The target is a CheW-like domain-containing protein from the Bacteroidota/Chlorobiota group.

Target sequence: MHNIDISDIDKIVLFNLDDLKYAFQLSAVERVVTSVEITPLPKAPDIVLGIVNYQGLIIPVIDIRKRFRLPTKELSLEAQFVIAKTSKRLIVIVVDSVSGVYELGKSQIVDSAEAFPYTVYLSGISKIDSNIVLITDLEKFLTNEEEKILAEIV

Starting binder sequence: SKKLKEYKRKLFDIIDKFGLKVSIPVVAVLVYLYGKIKKYLSSKDQNEEKEEKLKSLIAELLKDMLKKHPINDDDFRDRINDIIDEIEN

This is the structural model for those sequences.
């Protein structure tokens, strides 16, 4: 029997916003699909672009760019939707493109949460080839207030 | 080393002063480098080759950050360039 410590390996889904690399934990990603029309949701928090129907489920679409203080970008036909699961709900994240699945050892990841509140939306930071990769913490994308509002209307 | 401890301190000061003013990707580069230095300095496996690779990484990522993210703050740019210049000169 081989003694492999699987807990030392993170599997991530690597994606792009502009020319920058981000990731979700693979375990949180349900599916990646091409963009579809987003139905507006008037009472939703500002970070919510609207809703989409995924296999009969109504799922809020989250504006990740707003969370990361990135320039706004209009939805393009080339955009991809990452359907992800948090402890509370399914959500959709709009990304420019998905690069694939990668494996990272935990020693390759700098834990961002301990020392610097400025990176609250990140669970870690790593480097793949010559690119910094921002490993996002999906549990923190929505504030408690935003979650409360969404629970009332979705 | 003494120089890596200085770079760690300079990076901490930059993060502390500018962390809410710059984009999250910029802060992420700085935090990543700070964390890599911290881990290296706390390790028992230090040598000249590893230290030089880390210094090279610091300069490389800081230069790439400035190229990809035009930052409109002279103090920020000066502090970053000070670190790069010390490593490369």
């Amino acid at each position: 029997m081989h003694n492999i410590d699987i807990s030392d390996i993170d599997k991530i889904v690597l994606f792009n916003l502009d020319d920058l690399k981000y990731a979700f934990q693979l375990s949180a990603v349900e599916r990646v699909v091409t963009s579809v029309e987003i139905t507006p949701l008037p009472k939703a928090p500002d970070i919510v672009l609207g809703i989409v129907n995924y296999q009969g489920l109504i799922i809020p679409v989250i504006d990740i760019r707003k969370r990361f203080r990135l320039p706004t970008k209009e939805l393009s036909l080339e955009a991809q939707f990452v359907i992800a699961k948090t402890s509370k709900r399914l959500i959709v994240i709009v990304v420019d493109s998905v690069s694939g699945v990668y494996e990272l050892g935990k020693s390759q990841i700098v834990d961002s949460a301990e020392a610097f509140p400025y990176t609250v939306y990140l669970s870690g930071i790593s480097k793949i080839d010559s690119n910094i990769v921002l490993i996002t913490d999906l549990e923190k994308f929505l504030t408690n207030e935003e979650e409360k509002i969404l629970a009332e209307i979705v | 080393s003494k120089k890596l401890k200085e770079y760690k301190r300079k990076l901490f000061d930059i993060i502390d002063k500018f962390g809410l003013k710059v984009s999250i990707p910029v802060v992420a580069v700085l935090v990543y480098l700070y964390g890599k230095i911290k881990k290296y300095l706390s390790s028992k496996d230090q040598n000249e080759e590893k230290e030089e690779k880390l210094k090279s990484l610091i300069a490389e990522l800081l230069k790439d950050m400035l190229k990809k993210h035009p930052i409109n703050d002279d103090d920020f740019r000066d502090r970053i360039n000070d670190i790069i210049d010390e490593i490369e000169n």

Every structure and every binding outcome described here comes from computation, not from a laboratory measurement.

The first candidate carries two substitutions in the binder, Asp16 to Phe in helix 1 and Leu61 to Trp in helix 3. Together they bring a predicted loss, so the starting binder remains the best design so far. Phe16 touches the target's Tyr118 as lightly as Asp16 did, and Trp61 still rests against Lys127 and Ile132, as Leu61 did. The visible damage is elsewhere: binder residues Ile24, Val27 and Ala28 lose contacts with Arg69, Thr119 and Ile125 respectively. The larger side chains may disturb the fit, but the pair cannot say which one matters.

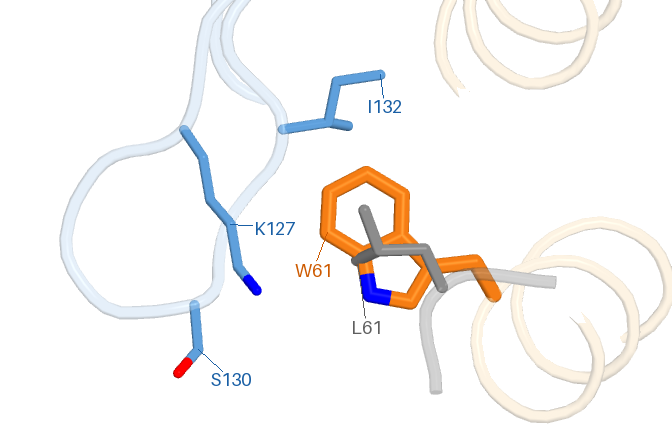
Leu61 to Trp, with the old side chain in gray, the new one in orange and the target's Lys127, Ser130 and Ile132 in blue. Throughout, dashed lines are the polar contacts of just the one model drawn; the text counts only contacts that most of the models share.

The next candidate joins Val31 to Leu in helix 2 with Lys68 to Arg at the end of helix 3. The prediction shows no real change, and the best design so far is kept. Val31 sits against the target's Ser112, Phe116 and Ile125; Leu31 keeps the last two and adds Tyr118 and Thr119. Lys68 lightly touches Asp19 and Asn131, while Arg68 has no steady contact. Both substitutions preserve character, greasy for greasy and positive for positive, which may be why little changes.

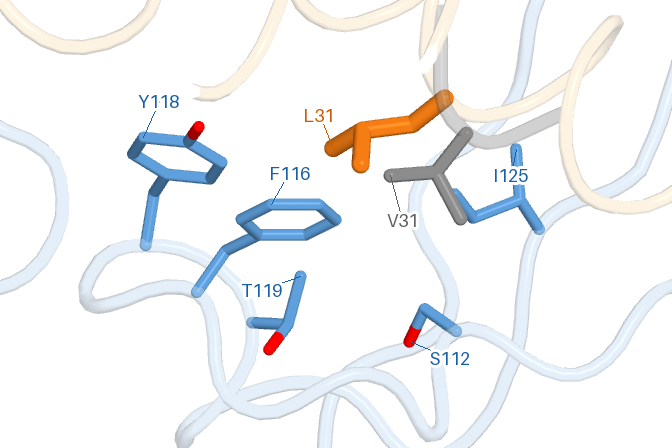
Val31 to Leu, near the target's Ser112, Phe116, Tyr118, Thr119 and Ile125.

Ala28 to Leu, in the middle of helix 2, is a large predicted loss and is dropped. Ala28 nestles against the target's Ile125 and Leu134; Leu28 keeps only Leu134. Nearby, Val27 loses Thr119, and Tyr32 loses Ser126 and Lys127. Leucine is as greasy as its surroundings, so the likelier problem is size: the closely packed helix seems to have no room for it.

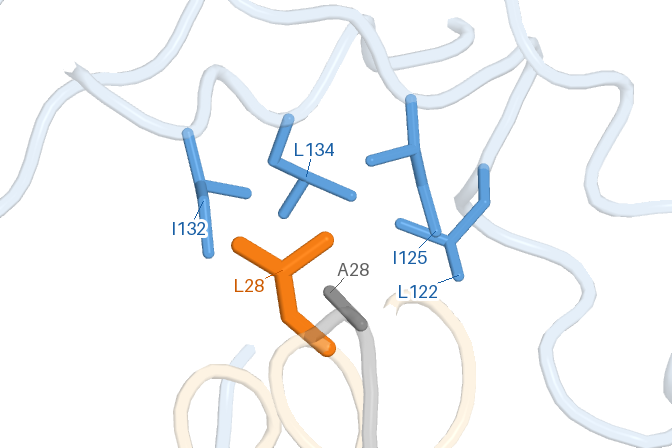
Ala28 to Leu, beside the target's Leu122, Ile125, Ile132 and Leu134.

Two substitutions in helix 3 follow, Leu57 to Trp and Leu61 to Ala. The result is a predicted loss, and neither is carried forward. Trp57 holds the Lys127 contact that Leu57 made and reaches Ile132 as well. Ala61, however, has no steady contact where Leu61 covered both of those target residues, probably because its side chain is too short. Since the two were changed together, the loss cannot be pinned on either.

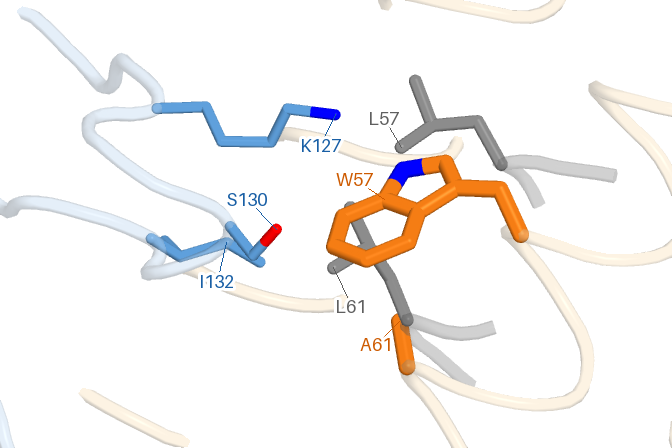
Leu57 to Trp and Leu61 to Ala, facing the target's Lys127, Ser130 and Ile132.

Ser23 to Tyr, in the loop before helix 2, is paired with Ile24 to Leu at the start of that helix. This too is a predicted loss, leaving the best design so far as it was. Tyr23 trades a faint touch on Arg69 for one on Pro71. Leu24 keeps Phe68 and gains Leu134, but gives up Arg69 and Tyr121. The backbone hydrogen bond from Val22 to Arg69 also disappears. These losses fit the outcome, though the pair leaves their source open.

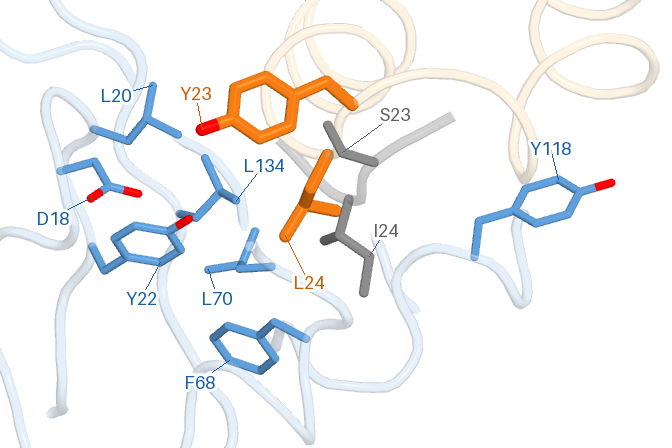
Ser23 to Tyr and Ile24 to Leu, with target residues including Leu20, Phe68, Leu70, Tyr118 and Leu134.

Tyr32 to Gln, in helix 2, gives a large predicted loss and is discarded. Tyr32 lies across the target's Val110, Ile125, Ser126, Lys127 and Ile132, one of the broadest contacts in the binder. With Gln32 the model no longer settles on a reliable placement, so its contacts cannot be read. A plausible reason is that glutamine is polar and lacks the aromatic ring that covers this largely greasy patch.

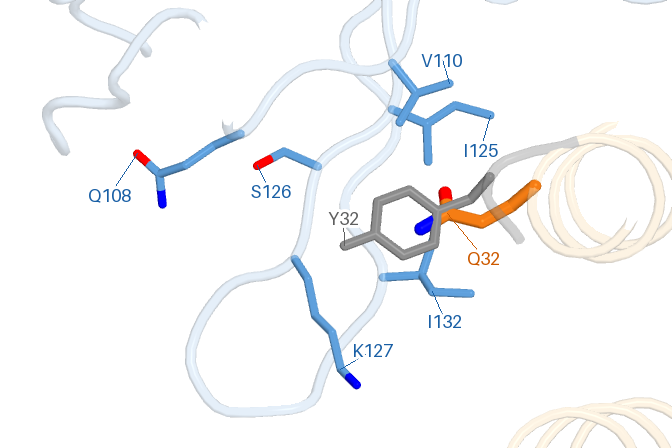
Tyr32 to Gln, near the target's Gln108, Val110, Ile125, Ser126, Lys127 and Ile132.

Lys68 to Ala returns to the end of helix 3, this time alone. It is a predicted loss, and lysine stays. Lys68 only grazes Asp19 and Asn131, and Ala68 reaches neither. The likely cost is the positive charge near the target's negative Asp19, a charge that the earlier arginine retained.

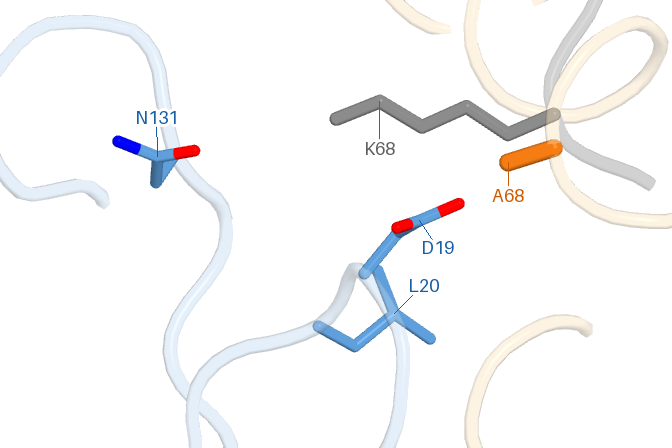
Lys68 to Ala, by the target's Asp19, Leu20 and Asn131.

Gly35 to Ala, in helix 2, is a predicted gain, and Ala35 becomes part of the best design so far. Gly35 scarcely meets the target's Val110, whereas Ala35 packs against it, even as neighboring Lys36 lets go of the same residue. The added methyl group is small and greasy, which probably suits a valine.

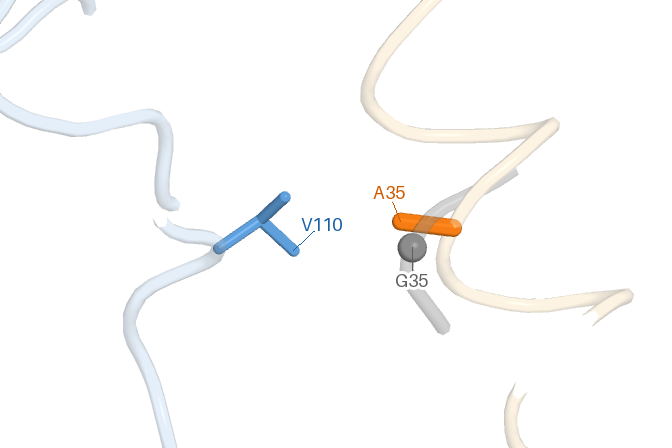
Gly35 to Ala, next to the target's Val110.

Pro25 to Arg, near the start of helix 2, is a predicted loss and goes no further. Pro25 fills a pocket formed by Leu20, Tyr22, Leu70 and Leu134. Arg25 keeps only Leu20 there, and its side chain hydrogen-bonds to the backbone of Lys21 and Ile132. The binder also shifts, breaking the backbone hydrogen bonds from Gly19 and Val22 to Arg69. The new polar contacts seem not to repay placing a long, charged side chain at a greasy site.

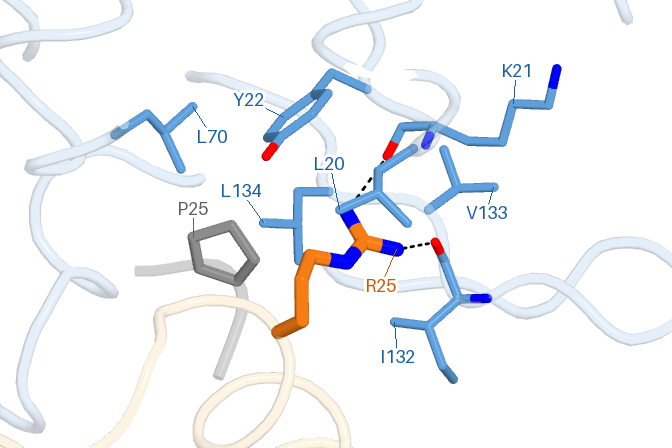
Pro25 to Arg, among target residues including Leu20, Lys21, Tyr22, Leu70, Ile132 and Leu134.

Glu60 to Thr, in helix 3, makes no real difference in the prediction, so glutamate is retained. Glu60 brushes the target's Ser130 and Thr60 has no steady contact. So little is lost that the position appears to sit at the margin of the interface.

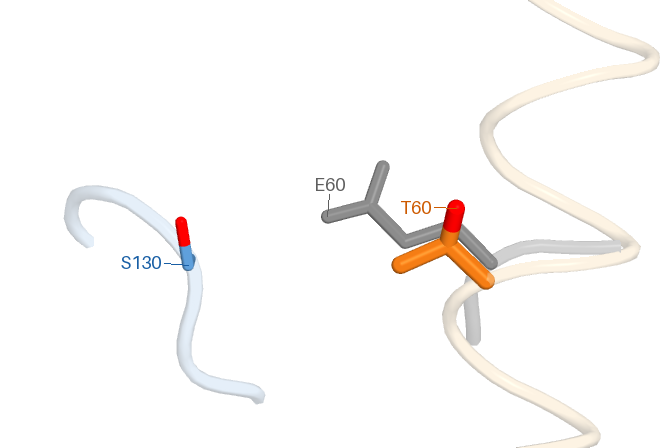
Glu60 to Thr, near the target's Ser130.

Helix 2 is changed twice in the next candidate, Tyr32 to Val and Tyr34 to Phe. The predicted loss is large, and both tyrosines stay. Val32 contacts Ile109 and Ile125 but gives up Val110, Ser126, Lys127 and Ile132. Phe34 gains Phe116, while Ala28, Val31 and Ala35 each lose a contact. Valine is greasy but much smaller than tyrosine, so greasiness without reach may not be enough at position 32, although the pairing leaves some doubt.

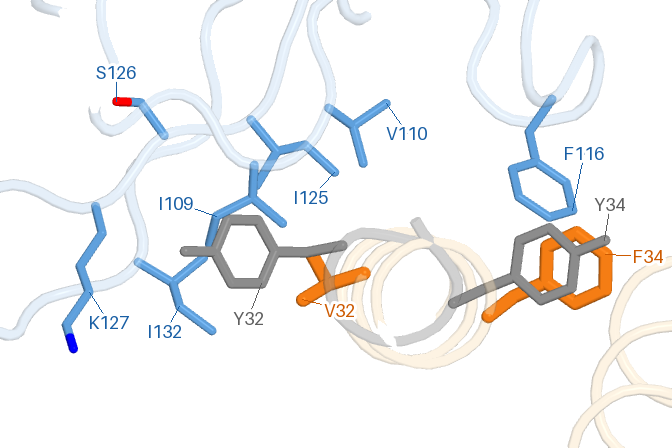
Tyr32 to Val and Tyr34 to Phe, with target residues including Ile109, Val110, Phe116, Ile125, Lys127 and Ile132.

Asp16 to Glu, in helix 1, is a predicted gain and is carried forward. The contacts hardly explain it: both side chains only skim the target's Tyr118, and the one new contact is made by Ile24, on Thr119. The negative charge is unchanged and the side chain is slightly longer.

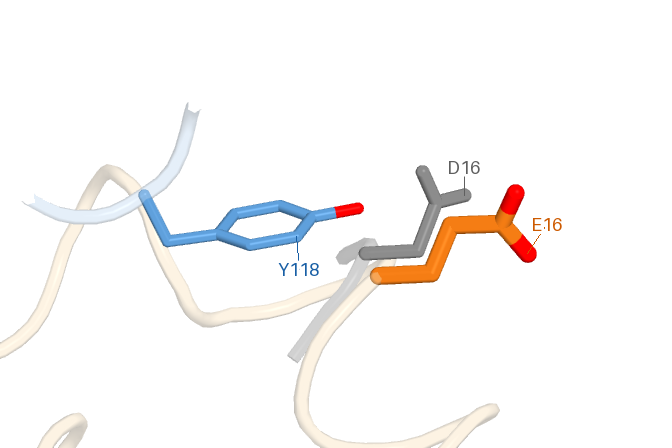
Asp16 to Glu, by the target's Tyr118.

Tyr34 to Ile, in helix 2, leaves the prediction essentially level, and tyrosine is kept. Tyr34 just touches Glu114, and Ile34 has no steady contact. Ile24, Val29 and Val31 lose contacts with Thr119, Ile132 and Glu114, yet the prediction barely responds. The side chain at position 34 seems to contribute little.

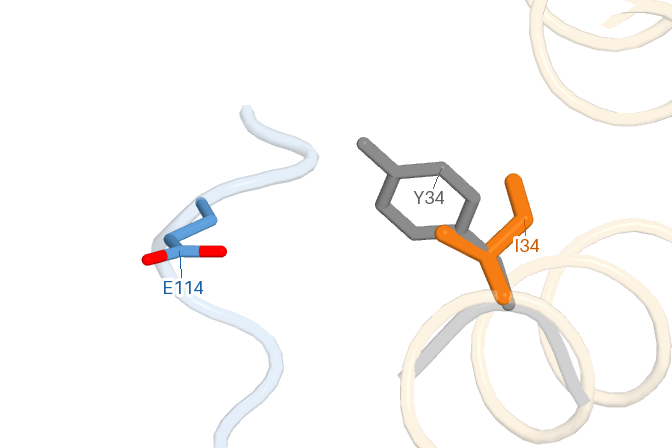
Tyr34 to Ile, near the target's Glu114.

Gly19 to Pro and Val22 to Tyr both fall in the loop between helices 1 and 2. Together they produce a large predicted loss and are rejected. Gly19 and Val22 each hydrogen-bond through the backbone to the target's Arg69. Pro19 has no steady contact and Tyr22 barely reaches Arg69; a new backbone bond from Leu20 does not make up for this. Ile24 also loses Arg69, Thr119 and Leu122. Proline is much stiffer than glycine, which may upset the loop, but the two effects are not separated.

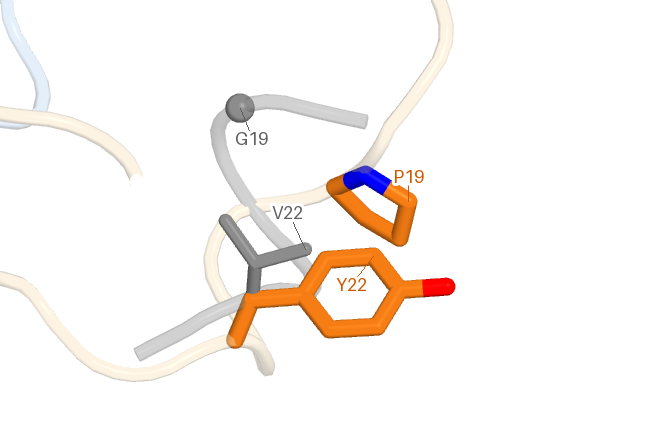
Gly19 to Pro and Val22 to Tyr, with the old binder laid onto the new pose and no target residue close enough to be drawn.

Ser23 to Pro, in the same loop, is combined with His69 to Ile, just after helix 3. The pair earns a predicted gain, and both enter the best design so far. Pro23 keeps the light touches on Phe68, Arg69 and Leu70, and Ile69 still packs against Leu20. Neighboring Lys68 now lies against Asp19 and hydrogen-bonds to Asn131. Isoleucine may be a greasier match for Leu20 than histidine, but the pair shares the credit.

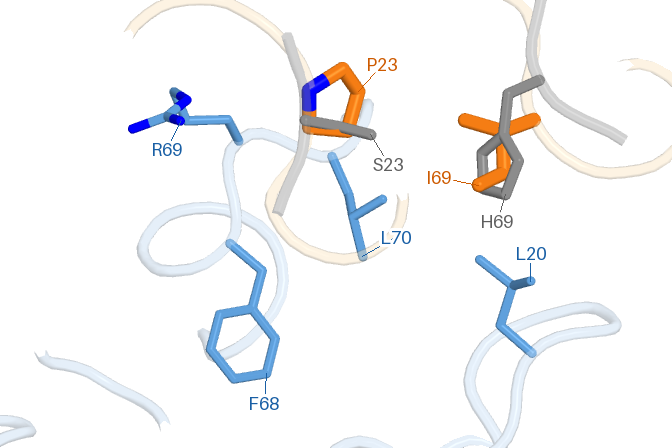
Ser23 to Pro and His69 to Ile, around the target's Leu20, Phe68, Arg69 and Leu70.

Ile15 to Ser in helix 1 comes with Tyr34 to Phe in helix 2. It is a predicted loss, and the best design so far is unchanged. Ile15 packs against the target's Tyr118; Ser15 hardly meets it. Phe34 loses the faint touch on Glu114. Serine's small, polar side chain is a poor replacement for isoleucine beside an aromatic ring, which may account for the loss, though the pair does not prove it.

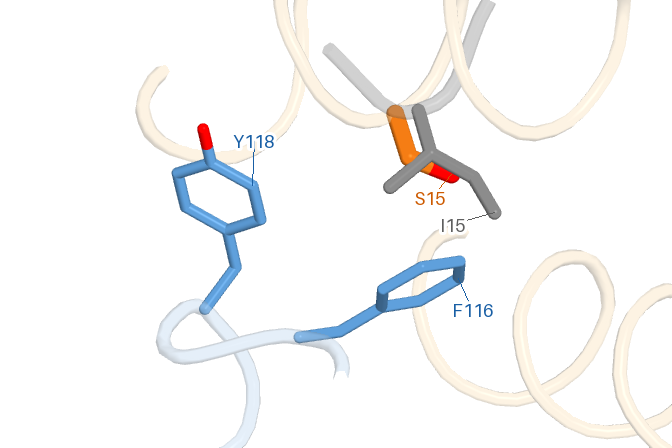
Ile15 to Ser, facing the target's Phe116 and Tyr118.

Ala28 to Lys revisits the middle of helix 2 and gives a large predicted loss, so alanine stays. Lys28 actually touches more of the target than Ala28: it keeps Ile125 and Leu134, adds Thr119, Leu122 and Gly124, and its side chain hydrogen-bonds to the backbone of Leu122. Meanwhile Val31 loses Ala115 and Ile125. As with leucine, the side chain is probably too big for the space, and extra contacts do not rescue it.

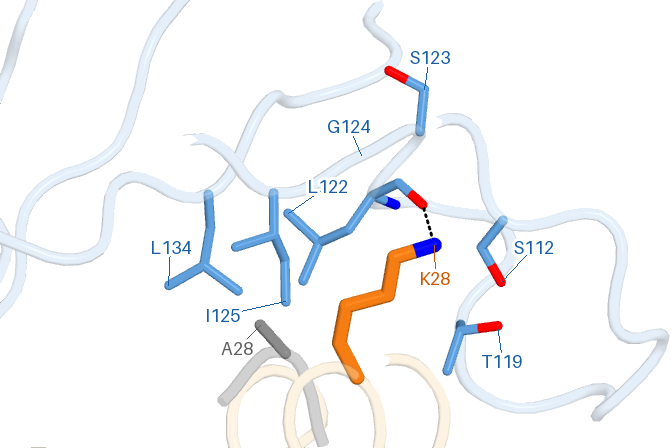
Ala28 to Lys, among target residues including Thr119, Leu122, Gly124, Ile125 and Leu134.

The best design overall therefore carries Asp16 to Glu, Ser23 to Pro, Gly35 to Ala and His69 to Ile, and is predicted to bind far better than the starting binder.

Final binder sequence: SKKLKEYKRKLFDIIEKFGLKVPIPVVAVLVYLYAKIKKYLSSKDQNEEKEEKLKSLIAELLKDMLKKIPINDDDFRDRINDIIDEIEN

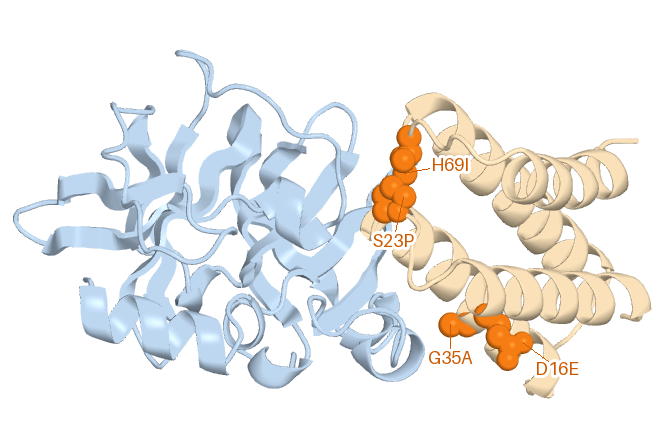
The whole final complex, with the target in pale blue, the binder in pale orange and the side chains that differ from the start as orange spheres.

For this target, the predictions favor a binder whose second helix carries most of the interface. Position 32 calls for a broad aromatic side chain over Val110, Ile125 and Ile132; glutamine fares badly there, as does valine in a paired change. Position 28 needs something as small as alanine, since both leucine and lysine cost dearly. Position 25 suits proline, in a greasy pocket where arginine does poorly, and position 35 benefits from a small methyl group against Val110. In the loop before this helix, the backbone bonds to Arg69 look worth protecting, although the changes that broke them came with others. At the end of helix 3, a positive charge at position 68 is favored near Asp19, and a greasy residue at 69 may help against Leu20. Greasy side chains at 15 and 61 also look useful, with less certainty because they were only changed in pairs. Positions 34 and 60 appear forgiving. Above all, the predictions advise against forcing bulk or charge into the tight, greasy center, even when it adds contacts.